# Design review: a minibinder against a FeoA-like protein

The starting design is a helical minibinder of 92 residues. Its target is a ferrous iron transporter FeoA-like domain-containing protein from Bacillaceae, and the sequence shown may be one domain of it.

Starting design: MSKEEKIISNVMEDIFELVEQNMDADDILDYVMKRVKKEKFDSRMLKLFRSVLKEHIDDLEEIKEKSEFFRRFYNALELVEKRIEELLKERQ

Target: MTLTELKEGESAYITTLEGVQQLVKKRLLHIGLDEGSYVTLHRILPIGGPCLLECSGQMIGIRRKDARKIKVKKI

In silico complex, binder last:
Amino acid sequence: MTLTELKEGESAYITTLEGVQQLVKKRLLHIGLDEGSYVTLHRILPIGGPCLLECSGQMIGIRRKDARKIKVKKI
Amino acid sequence: MSKEEKIISNVMEDIFELVEQNMDADDILDYVMKRVKKEKFDSRMLKLFRSVLKEHIDDLEEIKEKSEFFRRFYNALELVEKRIEELLKERQ
């Protein structure tokens, strides 16, 4: 499933970033988000807004178009 | 989504991306205002855009101090919202 298919408050592990553009992947790795990361979907901002994730006690924003390419697995 | 909501959605995505690229808020505002002029936003579109901006600003209020990025994103949206409010007042 993709990151955007989570409901608000649900948690999952990132399984792959292969679908994400290289520049975006580099940015995500820089801020500490990688394959195997445990994330919680905090909120999806309305109309054109980013997905807000909690990871390792930090809040991270990801564009919806990039989040659609991030695969996750719920526990 | 309506055609108007799709256009606004794209503008909101662009604001986020420009903040990611470290563009300052004044340059982001200039970009947005050029886009508003190009897309020929009428009063209905401006009111919808203002509503979307306010909703984003409200949702970011709790997290704007959690990082420099979120503070910059919040500030850019607030600056744009203020300018859209001014435009709406000018058209009354």

All structures here are modelled, and every outcome is computed from them rather than measured.

The binder sits across the target's strands and an adjoining loop. On helix 1, Ser9 meets target Ile47, Met12 and Glu13 lie against target Gly48, and Phe16 covers target Pro50, Gly61 and Arg63. Binder Glu17 and Glu20 form salt bridges with target Arg63 and Arg27, respectively. Helix 3 runs along target Arg43 and Leu45 to Ile47. The binder's following loop reaches target Leu52 and Met59, and helix 4 adds the rings of Phe70 and Phe73.

Each variant makes replacements in the reference, the best binder so far, and is compared with it.

## 1. Phe16Asp + Phe70Asp

The predicted effect of Phe16Asp + Phe70Asp is strongly negative. In the reference, Phe16 rests on target Pro50, Gly61 and Arg63, and Phe70 on target Leu52, Met59 and Ile60. The variant has no reliable placement, probably because short, charged side chains cannot cover these largely nonpolar patches.

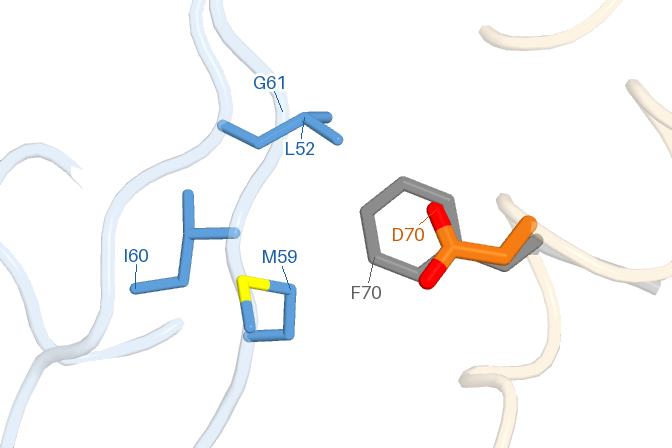
Phe70Asp laid onto the earlier design's pose, with the old side chain gray, the new one orange, and target Leu52, Met59, Ile60 and Gly61 blue. Dashes in these pictures mark polar contacts in a single prediction; a bond that most other predictions lack is treated as absent in the text.

## 2. Glu13Asp + Glu17Arg

Glu13Asp + Glu17Arg is expected to hurt. Binder Glu13 touches target Gly48 and Glu17 pairs with target Arg63, whereas the variant's position is uncertain. Repulsion between the two arginines is a plausible cause, though the shorter acid at position 13 may contribute.

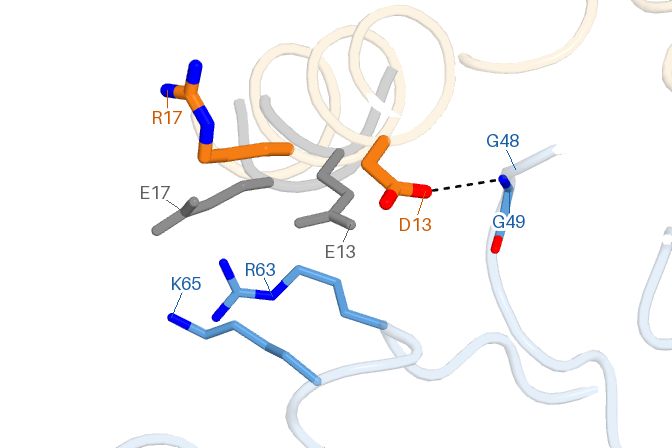
Glu13Asp + Glu17Arg beside target Gly48, Gly49, Arg63 and Lys65.

## 3. Glu13Met

Glu13Met also has a negative predicted effect. Glutamate lies against target Gly48, and with methionine the binder cannot be placed with confidence. An acid may suit the neighbourhood of target Arg63, but the Gly48 contact alone does not explain the result.

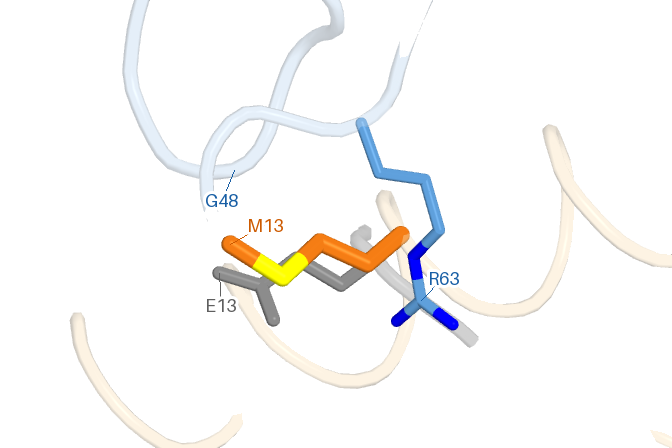
Glu13Met with target Gly48 and Arg63.

## 4. Glu62Asp + Lys66Arg

Glu62Asp + Lys66Arg is expected to help, and both loop replacements enter the reference. Glu62 has no consistent partner, while Asp62 forms a hydrogen bond with target His42 and a salt bridge with target Arg43. Arg66 keeps lysine's contact with target Met59, adding a salt bridge to target Glu54 and a hydrogen bond to the backbone of target Gly57.

Binder Asp59 meanwhile trades its salt bridge with target Arg43 for a backbone hydrogen bond. The shorter acid and arginine's broad hydrogen-bonding group seem to fit this polar edge, though their shares cannot be separated.

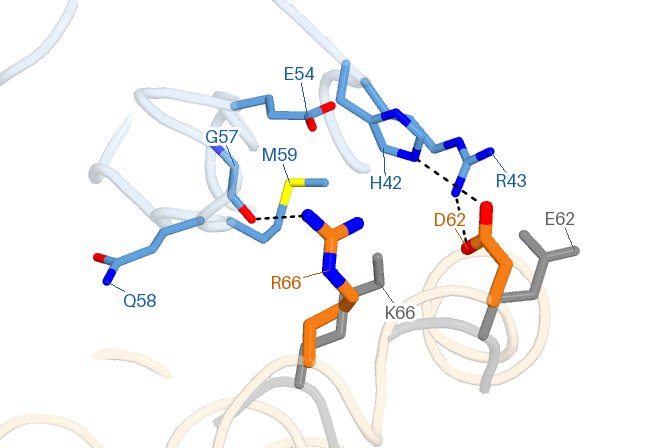
Glu62Asp + Lys66Arg with target His42, Arg43, Glu54, Gly57 and Met59.

## 5. Glu17Asp

The prediction for Glu17Asp is essentially neutral, so the reference keeps glutamate. Either acid forms the salt bridge with target Arg63, suggesting that charge matters more than length here.

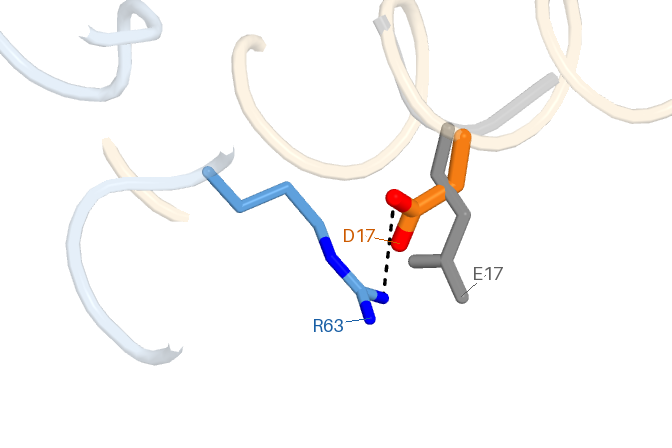
Glu17Asp next to target Arg63.

## 6. Val52Arg

Val52Arg is expected to hurt badly. Valine on helix 3 makes a hydrophobic contact with target Ile47, and arginine leaves no dependable model of the complex. A long, charged side chain probably fits poorly against that isoleucine.

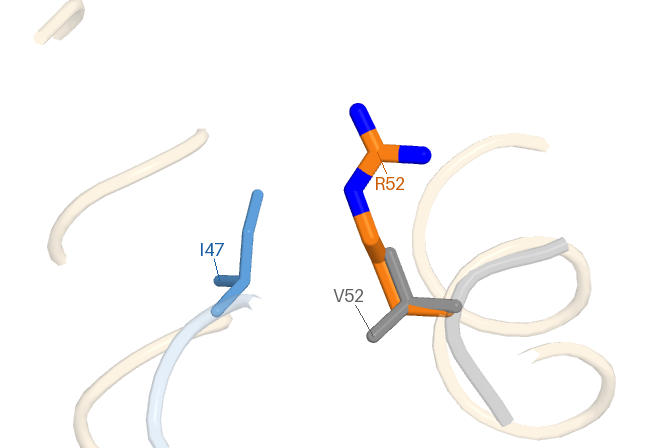
Val52Arg next to target Ile47.

## 7. Phe16Trp + Glu17Asp

For Phe16Trp + Glu17Asp, the predicted effect is negative. Asp17 holds the salt bridge to target Arg63, but Trp16 touches only target Pro50 and Gly61, giving up phenylalanine's contact with that arginine. Binder Phe70 also loses target Ile60, and binder Phe73 loses target Pro50. Since Glu17Asp alone is neutral, the likely cause is the larger ring disturbing the fit of helix 4.

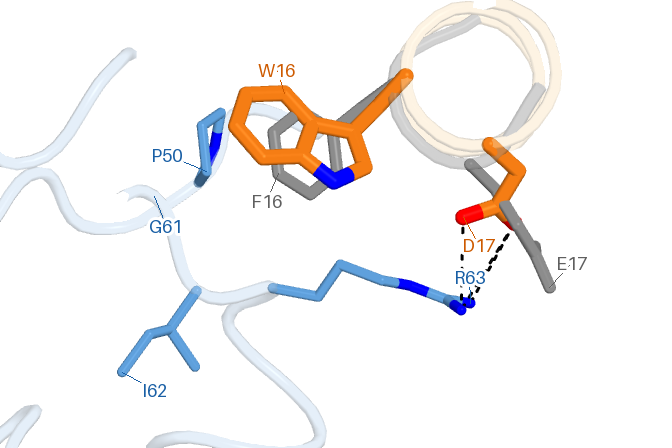
Phe16Trp + Glu17Asp with target Pro50, Gly61, Ile62 and Arg63.

## 8. Ser9Ala

Ser9Ala has a positive predicted effect and is carried forward. Alanine stays against target Ile47 but gives up serine's hydrogen bond to the backbone of target Gly48. That bond may be worth less than a small nonpolar side chain beside isoleucine, and alanine's preference for helices could also contribute.

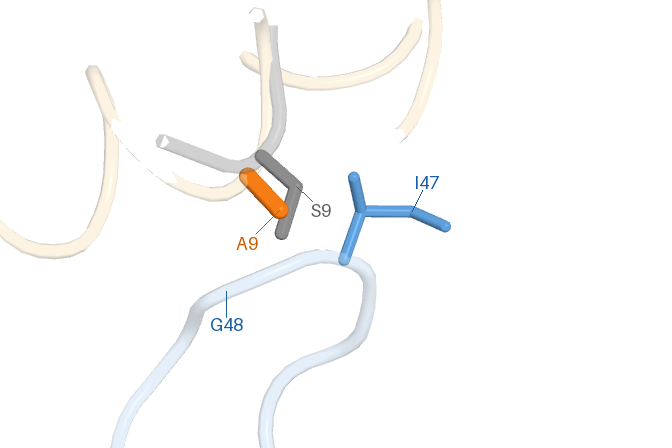
Ser9Ala beside target Ile47 and Gly48.

## 9. Ala9Arg + Ile63Ser

Ala9Arg + Ile63Ser is expected to hurt severely. Ala9 sits against target Ile47 and Ile63 against target Leu52 and Met59, but the variant finds no convincing arrangement. Crowding at position 9, lost hydrophobic surface at position 63, or both could be responsible.

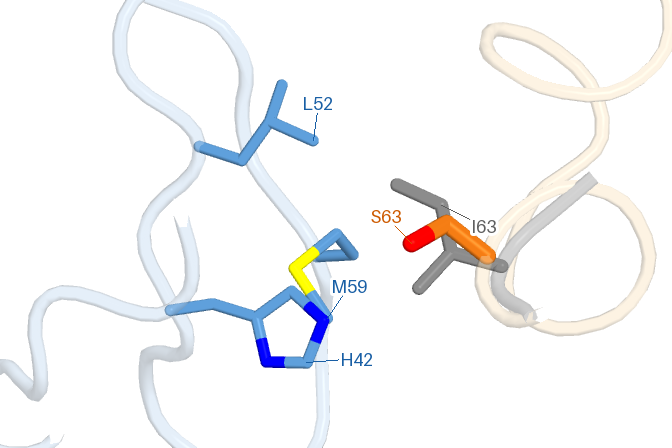
Ile63Ser with target His42, Leu52 and Met59.

## 10. Ala9Val + Glu13His

The prediction for Ala9Val + Glu13His is sharply negative. The original residues face target Ile47 and Gly48, and their successors' contacts cannot be assigned reliably. Branched valine may crowd the target loop, while histidine brings a ring and removes a negative charge. Neither is tested alone.

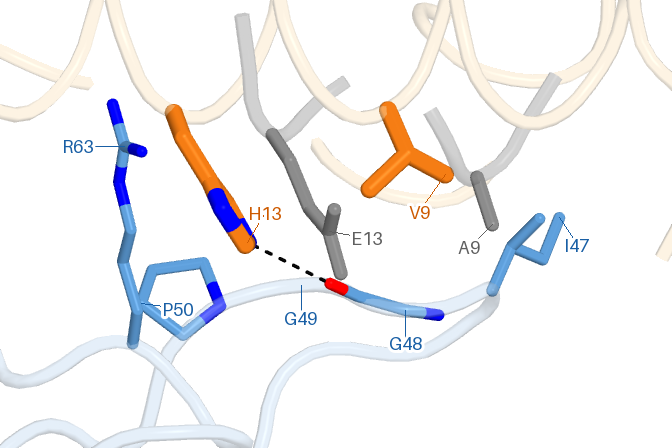
Ala9Val + Glu13His with target Ile47, Gly48, Gly49, Pro50 and Arg63.

## 11. Glu17Leu + Arg66Lys

Glu17Leu + Arg66Lys is expected to hurt. Leu17 touches target Arg63 but cannot form a salt bridge. Lys66 retains target Met59 while losing the links to target Glu54 and Gly57. Binder Asp62 also loses its hydrogen bond to target His42. A new contact between binder Glu20 and target Arg27 apparently does not offset these polar losses.

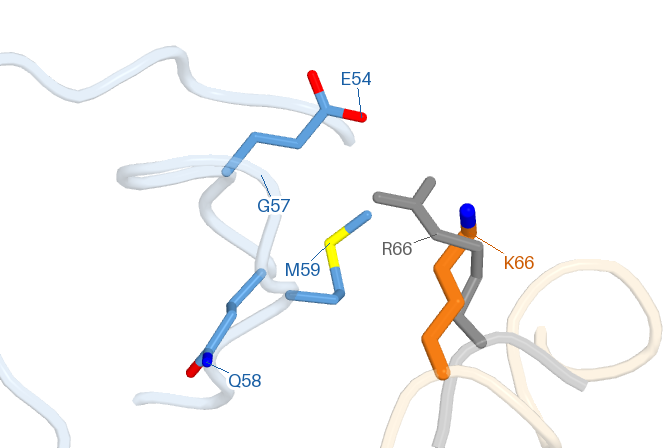
Arg66Lys with target Glu54, Gly57, Gln58 and Met59.

## 12. Phe16Arg + Asp62Trp

Phe16Arg + Asp62Trp has a large negative predicted effect. No trustworthy complex emerges, and either replacement could explain that. Arginine puts a positive charge where the ring meets target Pro50, Gly61 and Arg63, and tryptophan removes the acid that engages target His42 and Arg43.

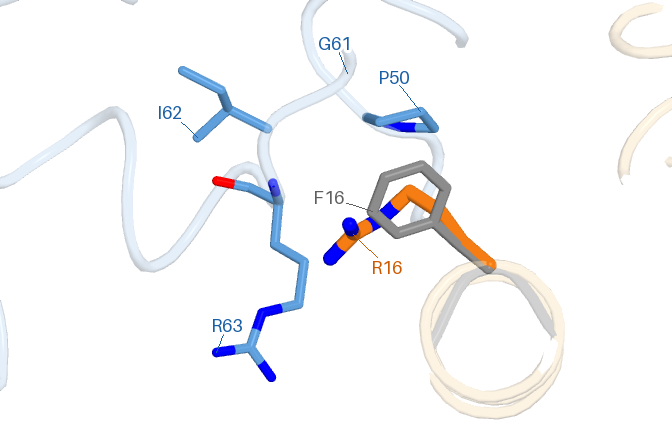
Phe16Arg laid onto the earlier design's pose, with target Pro50, Gly61, Ile62 and Arg63.

## 13. Phe16Asn

Phe16Asn alone is expected to hurt greatly. Without the ring over target Pro50, Gly61 and Arg63, the binder's placement becomes uncertain. Asparagine is uncharged, so the loss of a broad nonpolar face appears sufficient to damage this interface.

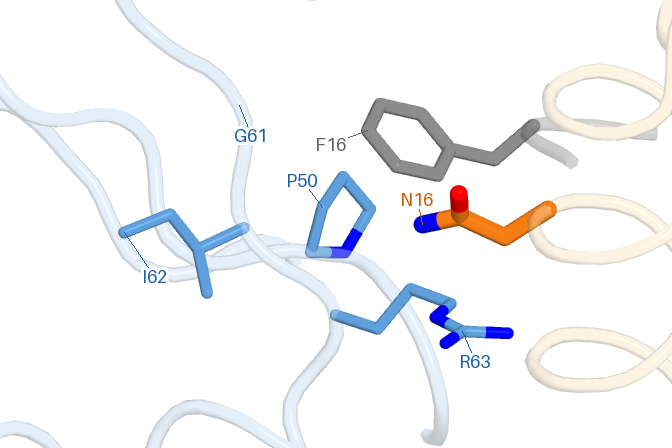
Phe16Asn beside target Pro50, Gly61, Ile62 and Arg63.

## 14. Asp62Glu + Phe73Val

With Asp62Glu + Phe73Val, the predicted effect is strongly negative. The variant has no settled position on the target. Glutamate may miss target His42 and Arg43, as it does in the starting design, and valine may be too short to reach target Pro50 as phenylalanine does.

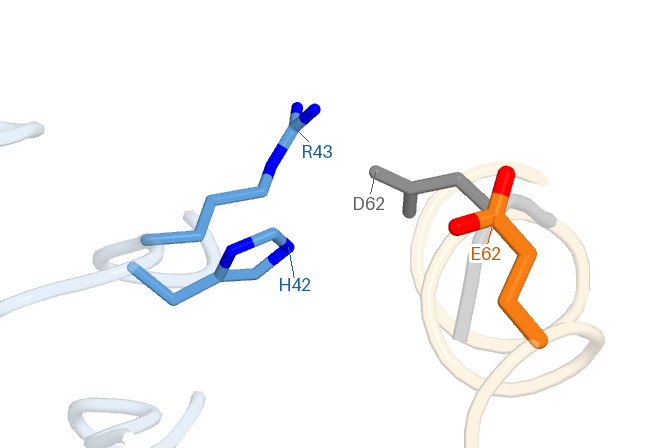
Asp62Glu with target His42 and Arg43.

## 15. Glu17Asp + Phe73Tyr

Glu17Asp + Phe73Tyr is expected to help, and this variant becomes the reference. Tyr73 preserves the ring contact with target Pro50. Asp17 keeps its salt bridge to target Arg63, which now also pairs with binder Glu20. The earlier neutrality of Glu17Asp hints at a role for tyrosine, but the gain may depend on the combination and its added salt bridge.

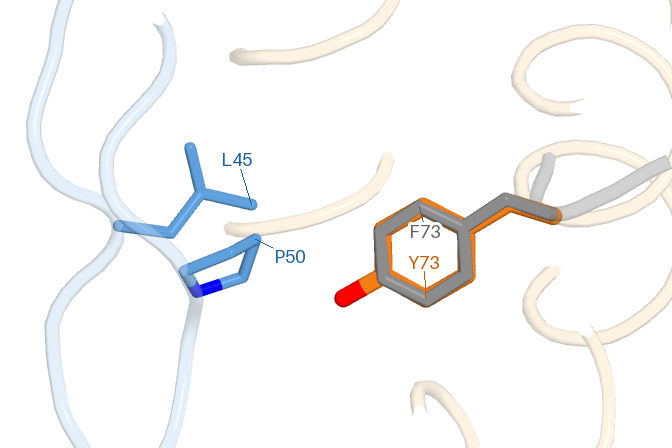
Phe73Tyr beside target Leu45 and Pro50.

## 16. Asp17Arg + Phe70Leu

Asp17Arg + Phe70Leu is expected to hurt considerably. The modelled complex is too uncertain to show new contacts. Arg17 would set a like charge against target Arg63, and leucine may cover target Leu52, Met59 and Ile60 less fully than the ring does.

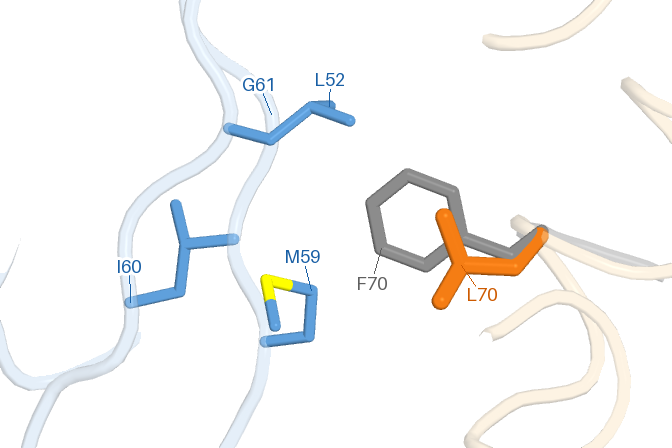
Phe70Leu laid onto the earlier design's pose, with target Leu52, Met59, Ile60 and Gly61.

## 17. Glu5Ser + Phe70Ile

The predicted effect of Glu5Ser + Phe70Ile is heavily negative, with no reliable placement. Glu5 only grazes target Ile47, whereas Phe70 lies across target Leu52, Met59 and Ile60. Losing the ring is therefore the likelier cause, although the pair does not isolate it.

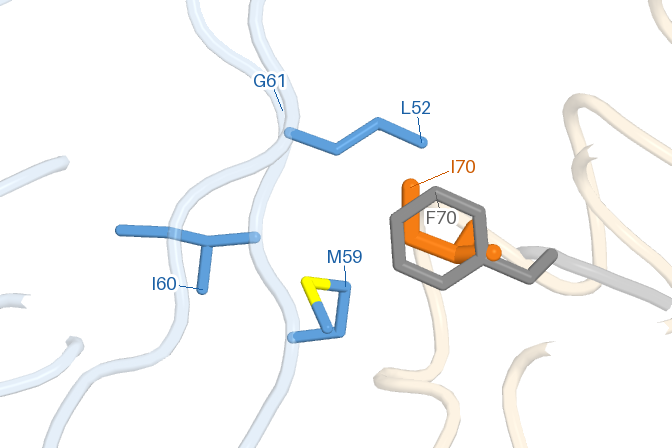
Phe70Ile with target Leu52, Met59, Ile60 and Gly61.

## 18. Met12Lys + Glu20Gln

Met12Lys + Glu20Gln is expected to hurt badly. Lys12 still meets target Gly48, while Gln20 exchanges the salt bridge with target Arg63 for contact and a hydrogen bond with target Arg27. Farther away, binder Glu55 loses target Pro46, and binder Asp62 and Ile63 both lose target His42. This suggests a wider shift, perhaps from partly burying lysine's charge, losing the acid, or both.

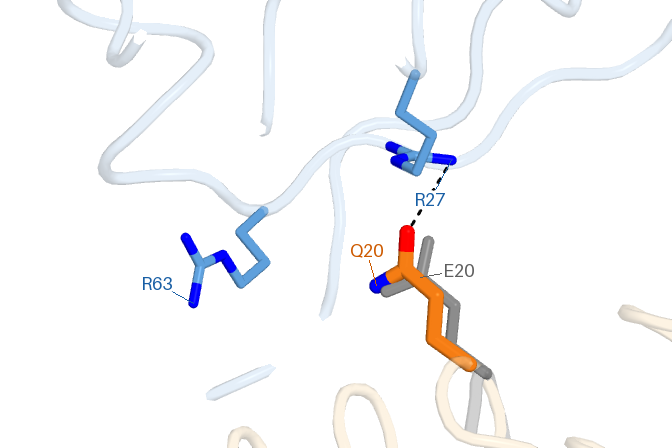
Glu20Gln with target Arg27 and Arg63.

## 19. Asp17Glu + Tyr73His

Asp17Glu + Tyr73His has a negative predicted effect. Glu17 lies against target Arg63, keeps that salt bridge and adds another to target Lys65, while His73 still touches target Pro50. These contacts do not explain the decline, though histidine's smaller, more polar ring may suit proline less well.

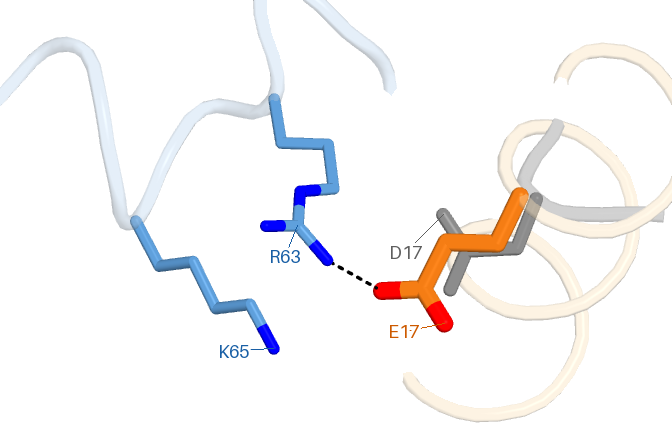
Asp17Glu beside target Arg63 and Lys65.

## The resulting design

The best design is variant 15, which carries Ser9Ala + Glu17Asp + Glu62Asp + Lys66Arg + Phe73Tyr. Relative to the start, the predicted effect is strongly positive, and the interface is modelled with confidence.

Final design: MSKEEKIIANVMEDIFDLVEQNMDADDILDYVMKRVKKEKFDSRMLKLFRSVLKEHIDDLEDIKERSEFFRRYYNALELVEKRIEELLKERQ

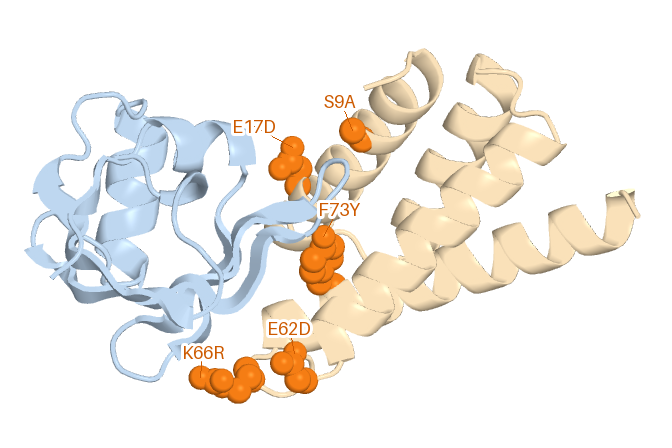
The whole final complex, with the target pale blue, the binder pale orange and the side chains that differ from the start as orange spheres.

## What this target wants

The predictions favor aromatic rings over the target's nonpolar strand surface. The evidence is clearest for binder Phe16, over target Pro50 and Gly61, where variants with polar, charged or larger side chains all do worse. Binder Phe70 against target Leu52, Met59 and Ile60, and Tyr73 against target Pro50, are also favored, although both positions are changed only in pairs.

Around target Ile47 and Gly48, the favored binder has compact, nonpolar Ala9 and Val52 and retains Met12 and Glu13. It also keeps hydrophobic Ile63 against target Leu52 and Met59.

At the edges, the predictions favor complementary charges: acids at binder positions 17 and 20 for target Arg63, Asp62 for target His42 and Arg43, and Arg66 for target Glu54 and the Gly57 backbone. They disfavor shrinking the aromatic side chains, crowding the target's Ile47 loop, and placing positive charge near that loop or target Arg63.